Engineer: The target is a VOC family protein from Sphingobacterium: MIKLDPIIAVKDVLSSARWYEELFGLKNNHGGSNFAVLQDESGETVICLHEWGSHNHPSMTDPTILPGNGLILYFKTTDFESIRGKAEEMEVQIIQDTHRNTNYNRLEFSIKDLDGYYISITEYHNYQG

The starting design is a 76-residue minibinder: GEADRRIEALLERLERASGDEALRIVKELIAIVEQVLAEGDEENTHQYWPLLFSLYIQESELEHARERRQAAEAAQ

Predicted starting complex, target first:
């Protein structure tokens, strides 16, 4: 088994954590201002947030590199309509509005987060086992 | 160094710990490792980044488990 725990650098950890919590319904269970671990309702880590420049991490200190260039955060959700409504309510920057992926008949849209990370959000259906 | 030996000792204790004790040890480890990273130069501290990130994630997992136990006790 392979599991990925992605860590992205953000300008303001607490503000970004609240943004991800409100948009996706994730939970921040780490109380520090330099790092957040965002979990789904089962306690699985979805994404971590690290403050730019903290502790001189070489991957997260160069202000001339745009955040997320070359990275797409691809979220699959069973709560698509709720998240799309939250994005509208929060006035999130929509990059590509809702359209249907013809391969799986899935709705998807794309946005940017507070730091400019590109996020695609796609319908996902749990299969009954 | 001295920090390395203290970190190693706490990690050994953590392997045998659970619940609130594990959480206390993880928080102590985080504090030590953050201090090492703040005081050291980049060349001599790069090995501590994977440890620090794993400790943050472990802390969050332990907090989640504690919340689950507290919720289960309250529902009794």
């Amino acid at each position: 088994m392979i599991k990925l725990d992605p860590i992205i650098a953000v300008k303001d950890v607490l503000s970004s954590a609240r943004w991800y919590e409100e948009l996706f319904g994730l939970k921040n269970n780490h109380g520090g201002s330099n790092f957040a671990v965002l979990q789904d309702e089962s306690g699985e880590t979805v994404i971590c947030l690290h403050e730019w420049g903290s502790h001189n991490h070489p991957s997260m200190t160069d202000p001339t590199i745009l955040p997320g260039n070359g990275l797409i955060l691809y979220f699959k959700t069973t709560d698509f309509e709720s998240i799309r409504g939250k994005a509208e309510e929060m006035e999130v920057q929509i990059i590509q509005d809702t359209h249907r992926n013809t391969n799986y008949n899935r709705l998807e849209f794309s946005i940017k987060d507070l730091d400019g990370y590109y996020i695609s959000i796609t319908e996902y259906h749990n299969y009954q086992g | 160094g001295e920090a390395d030996r203290r970190i190693e000792a706490l990690l050994e204790r953590l392997e045998r710990a659970s619940g609130d004790e594990a959480l206390r040890i993880v928080k102590e480890l985080i504090a030590i490792v953050e201090q090492v990273l703040a005081e050291g130069d980049e060349e001599n501290t790069h090995q501590y980044w994977p440890l620090l990130f794993s400790l943050y994630i472990q802390e969050s997992e332990l907090e989640h488990a504690r919340e689950r136990r507290q919720a289960a006790e309250a529902a009794q």

How does it sit?

Analyst: All structures and binding outcomes here are computer predictions, not measurements. The binder lays its third helix across the target's strands and loops. Its Phe53 rests against target Ile7, Phe35, His50 and His57, flanked by binder Trp49 on the target's His55 loop and binder Tyr56 on target His30 and Phe35. Further along, binder Ile57 meets target Asp5 and Cys48, while binder Glu59, Ser60 and His64 hydrogen-bond to the target's His30, Gln39 and Ser42 backbone, respectively. From the binder's second helix, Glu34 and Leu37 lean on target His55.

Engineer: What does the first trial, F53Y/R68K, do?

Analyst: Predicted affinity increases. Binder Tyr53 keeps the phenylalanine's packing, and its hydroxyl adds a hydrogen bond to target His50. Binder Trp49 also gains a hydrogen bond to the target's His55 backbone and contact with target Pro58. Binder position 68 loses only a glancing touch, so the tyrosine is the likelier cause. This design becomes the template, the running best on which further changes are made.

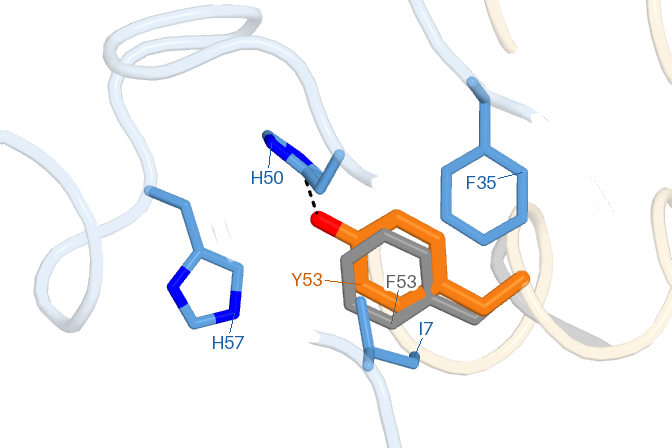
F53Y beside target Ile7, Phe35, His50 and His57, with the old side chain gray, the new one orange and target residues blue. Throughout, dashed lines are the polar contacts of just the one model drawn; only those that persist from model to model count as bonds in the text.

Engineer: What about Y53F/E59A?

Analyst: The modelled interface deteriorates, so the template stays. Without the hydroxyl, binder position 53 loses its bond to target His50, and binder Ala59 cannot replace the glutamate's bond to target His30. Binder Trp49 also loses its bond to the target backbone. Any of these losses could contribute.

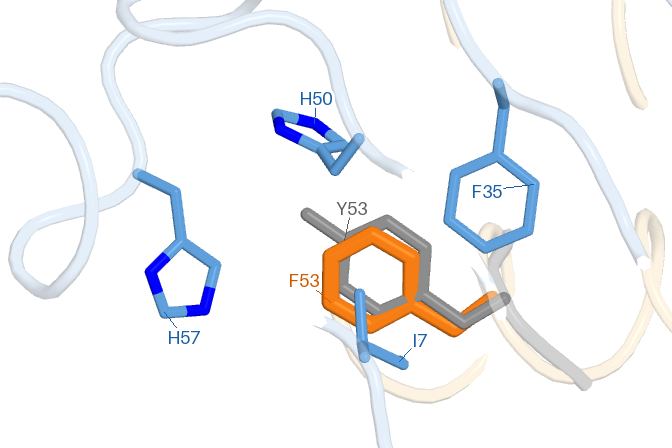
Y53F among target Ile7, Phe35, His50 and His57.

Engineer: And E42V/E67N?

Analyst: Predicted affinity is about the same, and neither change is kept. Binder position 42 has no lasting target contact either way. Binder position 67 trades a salt bridge with target Lys27 for a hydrogen bond to target Asn29, possibly an even exchange.

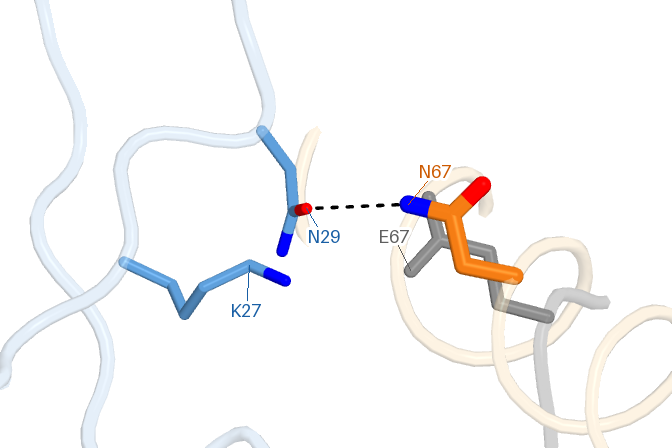
E67N with target Lys27 and Asn29.

Engineer: How does L52R/Y56F fare?

Analyst: Predicted affinity decreases sharply. In the template, which stays, binder Leu52 lies against target His55, and binder Tyr56 against target His30 and Phe35. The variant cannot be placed reliably on the target, so its contacts are unknown. A long, charged arginine may suit the leucine's site poorly, or the tyrosine's hydroxyl may matter.

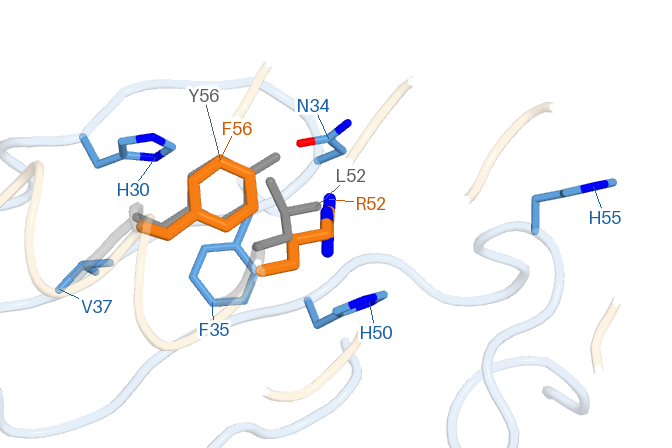
L52R/Y56F with target His30, Asn34, Phe35, Val37, His50 and His55.

Engineer: What happens with E42P/I57F?

Analyst: The modelled interface deteriorates badly, and the pair is dropped. Binder Ile57 fits against target Asp5, Val37 and Cys48, but the variant has no trustworthy arrangement to compare. Phenylalanine might crowd that site, while proline, lacking a backbone amide hydrogen, might disturb the binder's third helix.

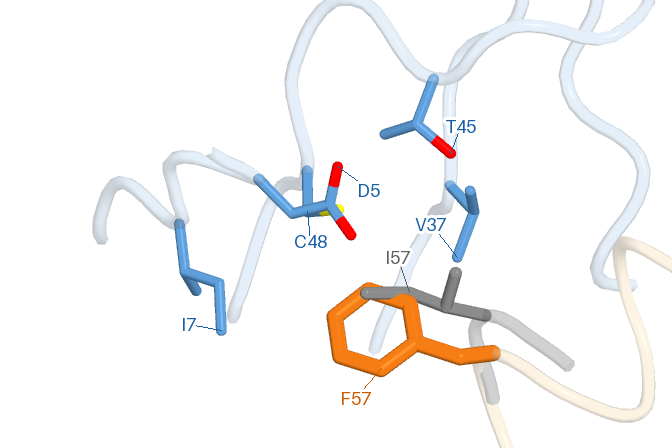
I57F with target Asp5, Ile7, Val37, Thr45 and Cys48.

Engineer: What does Y53H/E67K give?

Analyst: A decrease in predicted affinity, leaving the template as it is. Binder His53 still meets target Ile7 and Phe35 but loses target His50 and His57, and binder Trp49 loses its hydrogen bond. Binder Lys67 switches from target Lys27 to Asn29, as asparagine did without apparent cost. That points toward the smaller ring at position 53 lacking tyrosine's reach.

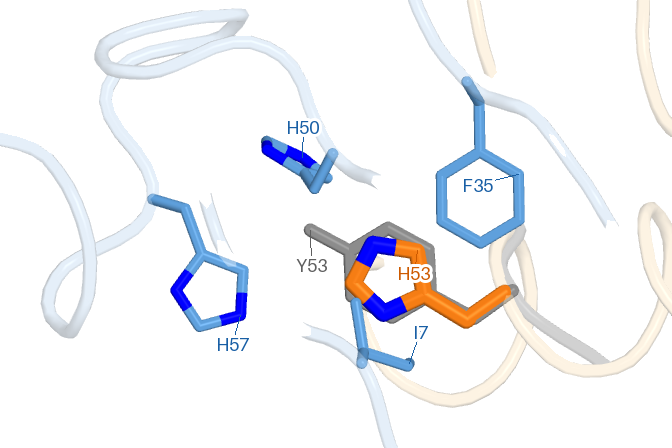
Y53H beside target Ile7, Phe35, His50 and His57.

Engineer: How about G1S/S60A?

Analyst: The modelled interface improves, and both changes enter the template. Binder Ala60 retains the contact with target Val37, still bonds through its own backbone to target Gln39, and now touches target Asn29. Alanine favors helices and is a plausible small, nonpolar partner for valine. Binder position 1 makes no regular target contact, though its contribution cannot be separated out.

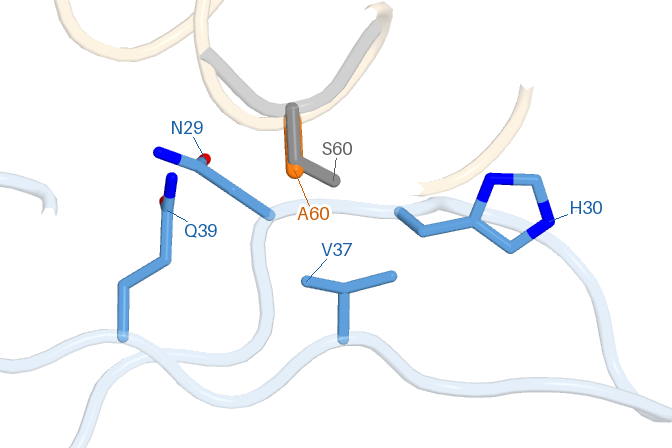
S60A with target Asn29, His30, Val37 and Gln39.

Engineer: What follows from L52V/Y53M?

Analyst: Predicted affinity decreases, so neither is retained. The shorter binder Val52 no longer reaches target His55. Binder Met53 covers target Ile7, Phe35 and His50, but lacks tyrosine's hydrogen bond and its contact with target His57. Binder Trp49 also loses much of its hold on the target loop. Hydrophobic character alone seems insufficient across these two positions.

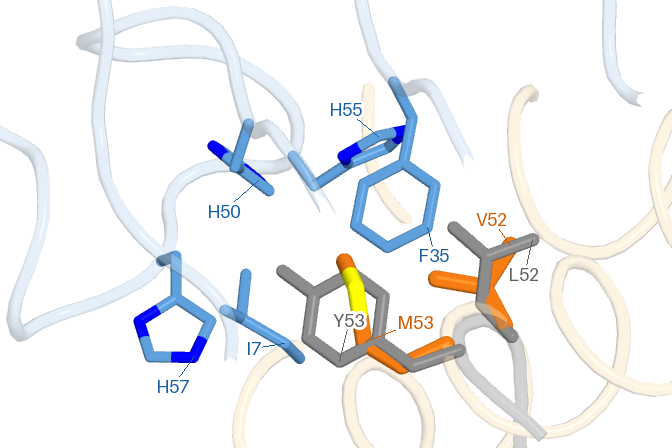
L52V/Y53M with target Ile7, Phe35, His50, His55 and His57.

Engineer: And the trial with H46Y/E61K?

Analyst: Predicted affinity increases, making this the template. The contacts do little to explain it. Binder position 46 has no persistent target partner before or after. Binder Lys61 grazes target Gln39, as the glutamate did, and now also target Gly43 and Glu44. Replacing a negative charge with a positive one near that target glutamate may help.

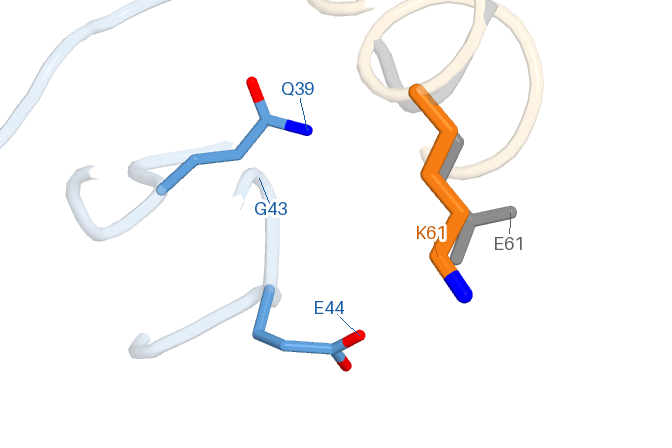
E61K near target Gln39, Gly43 and Glu44.

Engineer: Where does E59H/A60L lead?

Analyst: To a large decrease in predicted affinity, and the template stands. Binder Glu59 bonds to target His30 there, and binder Ala60 sits close against target Asn29 and Val37. The variant's placement is too uncertain to read. Leucine may be too bulky for that space, though replacing the carboxylate could also be costly.

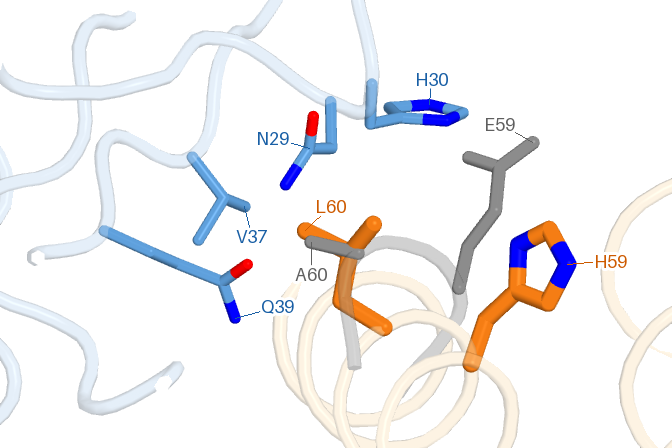
E59H/A60L with target Asn29, His30, Val37 and Gln39.

Engineer: What is the result of Y56G/K61T?

Analyst: The modelled interface deteriorates greatly, so both are discarded. Binder Gly56 has no ring to cover target His30, Phe35 and His55, and only skims target His30 and Val37. Glycine may also loosen the helix. Binder Thr61 keeps just a faint touch on target Gln39. Elsewhere, binder Ala60 loses target Asn29, and binder His64 loses a bond to the target's Gly43 backbone.

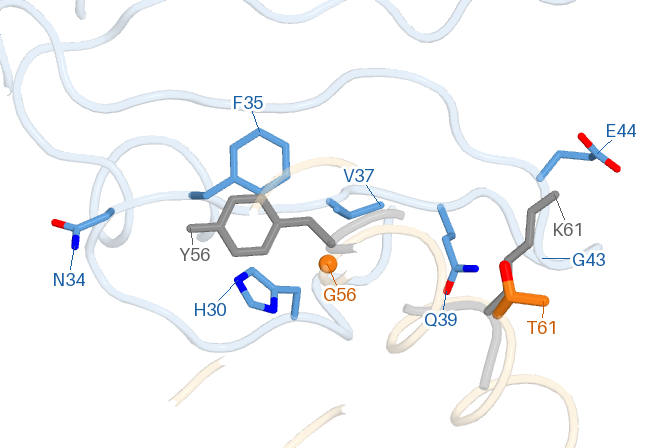
Y56G/K61T with target His30, Asn34, Phe35, Val37, Gln39, Gly43 and Glu44.

Engineer: How does P50N/E67K compare?

Analyst: Predicted affinity holds roughly level, and the template is unchanged. Neither residue at binder position 50 engages the target consistently. Binder position 67 again exchanges the salt bridge to target Lys27 for a hydrogen bond to target Asn29, which binder Ala60 stops touching. These shifts appear to balance.

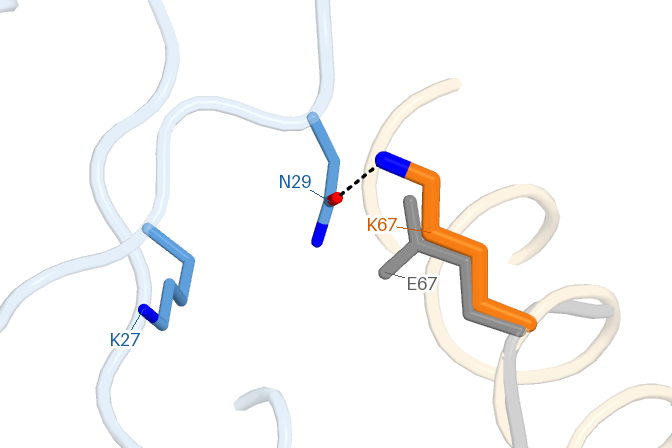
E67K with target Lys27 and Asn29.

Engineer: And E59D/E67K?

Analyst: The modelled interface improves, and the template takes both. Binder Asp59 preserves the hydrogen bond to target His30, while binder Lys67 and Ala60 shift their contacts as in the previous trial. Since that trial was neutral, aspartate is the likelier contributor, perhaps because a shorter side chain gives up less freedom on bonding. The contacts themselves show no clear gain, and the changes may act together.

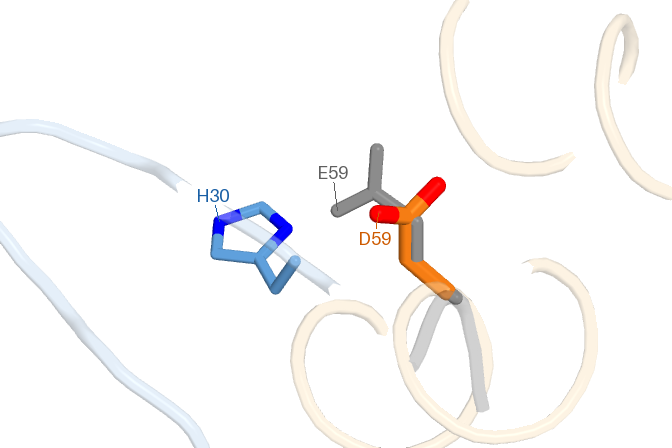
E59D beside target His30.

Engineer: What does W49S/A60T do?

Analyst: Predicted affinity decreases steeply, and the pair is not kept. Binder Trp49 spans the target loop from His55 to Pro58, whereas serine merely brushes target His57. Binder Leu52 and Tyr56 also lose interactions with target His55. There are gains: binder Thr60 adds contact with target His30 and another bond to target Gln39, and binder Thr45 and Tyr46 reach the loop. Those apparently cannot replace the broad tryptophan ring, although threonine's branching may carry its own cost in a helix.

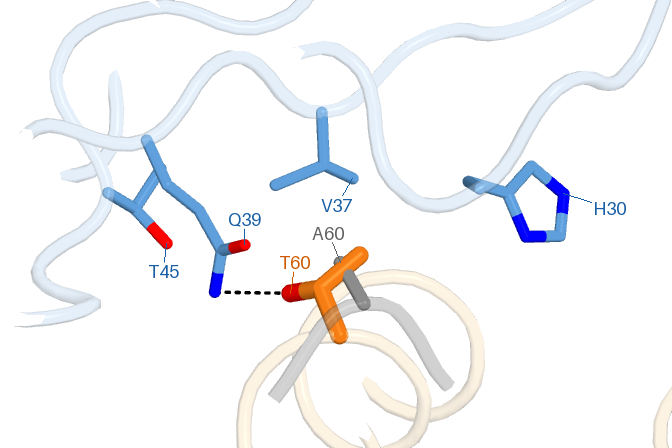
A60T with target His30, Val37, Gln39 and Thr45.

Engineer: What about Y56W/D59N?

Analyst: There is a large deterioration in the modelled interface, so the template remains. Binder Trp56 still lies on target His30 and Phe35, but lacks the hydrogen bond that tyrosine makes to target His55 in this template. Binder Asn59 bonds to target His30 without aspartate's charge. Although binder Tyr53 gains a bond to target His57, binder Trp49 loses most of its loop contacts, suggesting that the larger ring disturbs the neighboring fit.

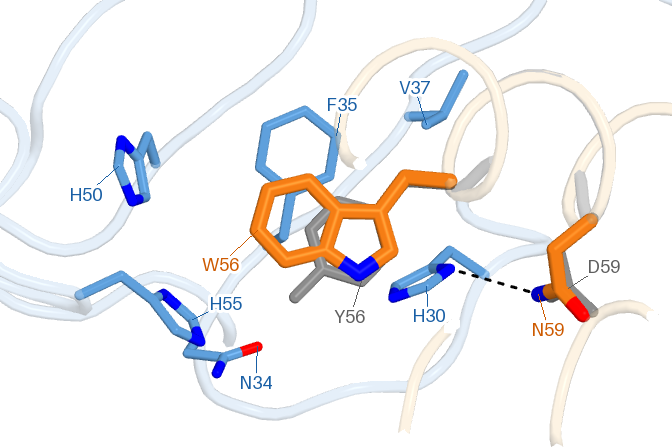
Y56W/D59N with target His30, Asn34, Phe35, Val37, His50 and His55.

Engineer: How does E63H/K67T turn out?

Analyst: Predicted affinity decreases, and neither change carries forward. Binder position 63 touches target Asn29 as either residue, but binder Thr67 loses lysine's hydrogen bond to it. Glutamate, asparagine and lysine at position 67 each find a polar partner, so threonine may simply be too short. The histidine could contribute too.

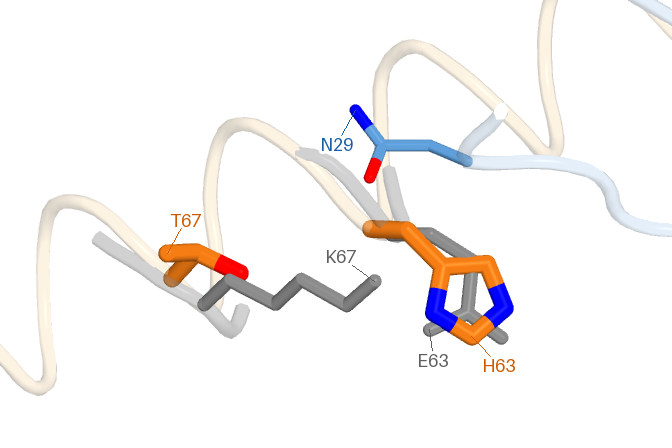
E63H/K67T beside target Asn29.

Engineer: And Y56E/D59L?

Analyst: The modelled interface deteriorates severely, and the template is retained. Binder Glu56 touches target His30 and Phe35 and bonds to that histidine, but tyrosine's bond to target His55 is gone. Binder Leu59 rests on target His30 without aspartate's hydrogen bond. The pair plausibly mismatches both sites, putting a charge against a nonpolar ring and a hydrocarbon where a polar group was bonded.

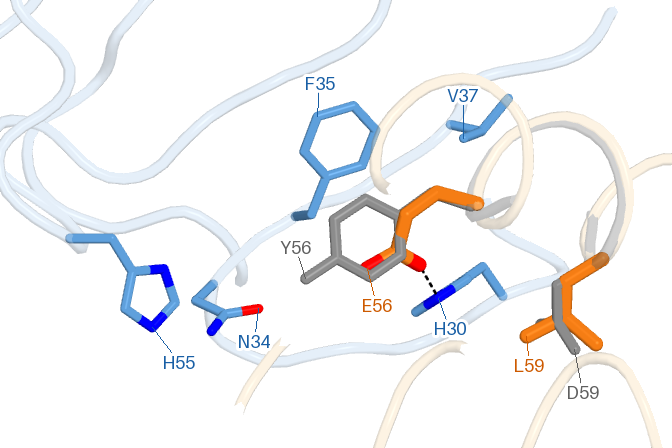
Y56E/D59L with target His30, Asn34, Phe35, Val37 and His55.

Engineer: Which design is best overall?

Analyst: The template formed by E59D/E67K. It carries G1S/H46Y/F53Y/E59D/S60A/E61K/E67K/R68K, its interface is confidently modelled, and its predicted affinity is far above the starting design's. Its sequence is: SEADRRIEALLERLERASGDEALRIVKELIAIVEQVLAEGDEENTYQYWPLLYSLYIQDAKLEHARKKRQAAEAAQ

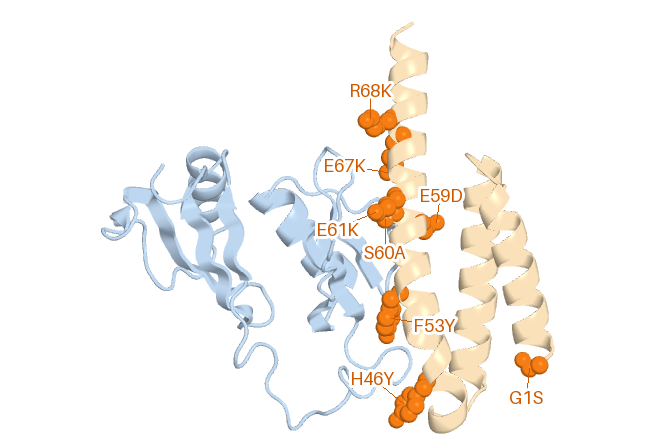
The whole final complex, with the target pale blue, the binder pale orange and side chains that differ from the start as orange spheres.

Engineer: What does this target want from a binder?

Analyst: The changes come in pairs, so individual preferences are inferences. The predictions favor an aromatic core on the binder's third helix: Trp49 across the target's His55 loop, Tyr53 on target Ile7 and Phe35 with a bond to target His50, and Tyr56 on target His30 and Phe35 with a bond to target His55. Binder Leu52 and Ile57 supply aliphatic packing alongside.

Beyond that core, they favor a short acidic side chain at binder position 59 for target His30, a small one at 60 against target Val37, and a polar one at 67 that reaches target Asn29 or Lys27. They disfavor shrinking binder Trp49, replacing either core tyrosine even with another aromatic, adding bulk at binder positions 57 or 60, and removing the carboxylate at 59.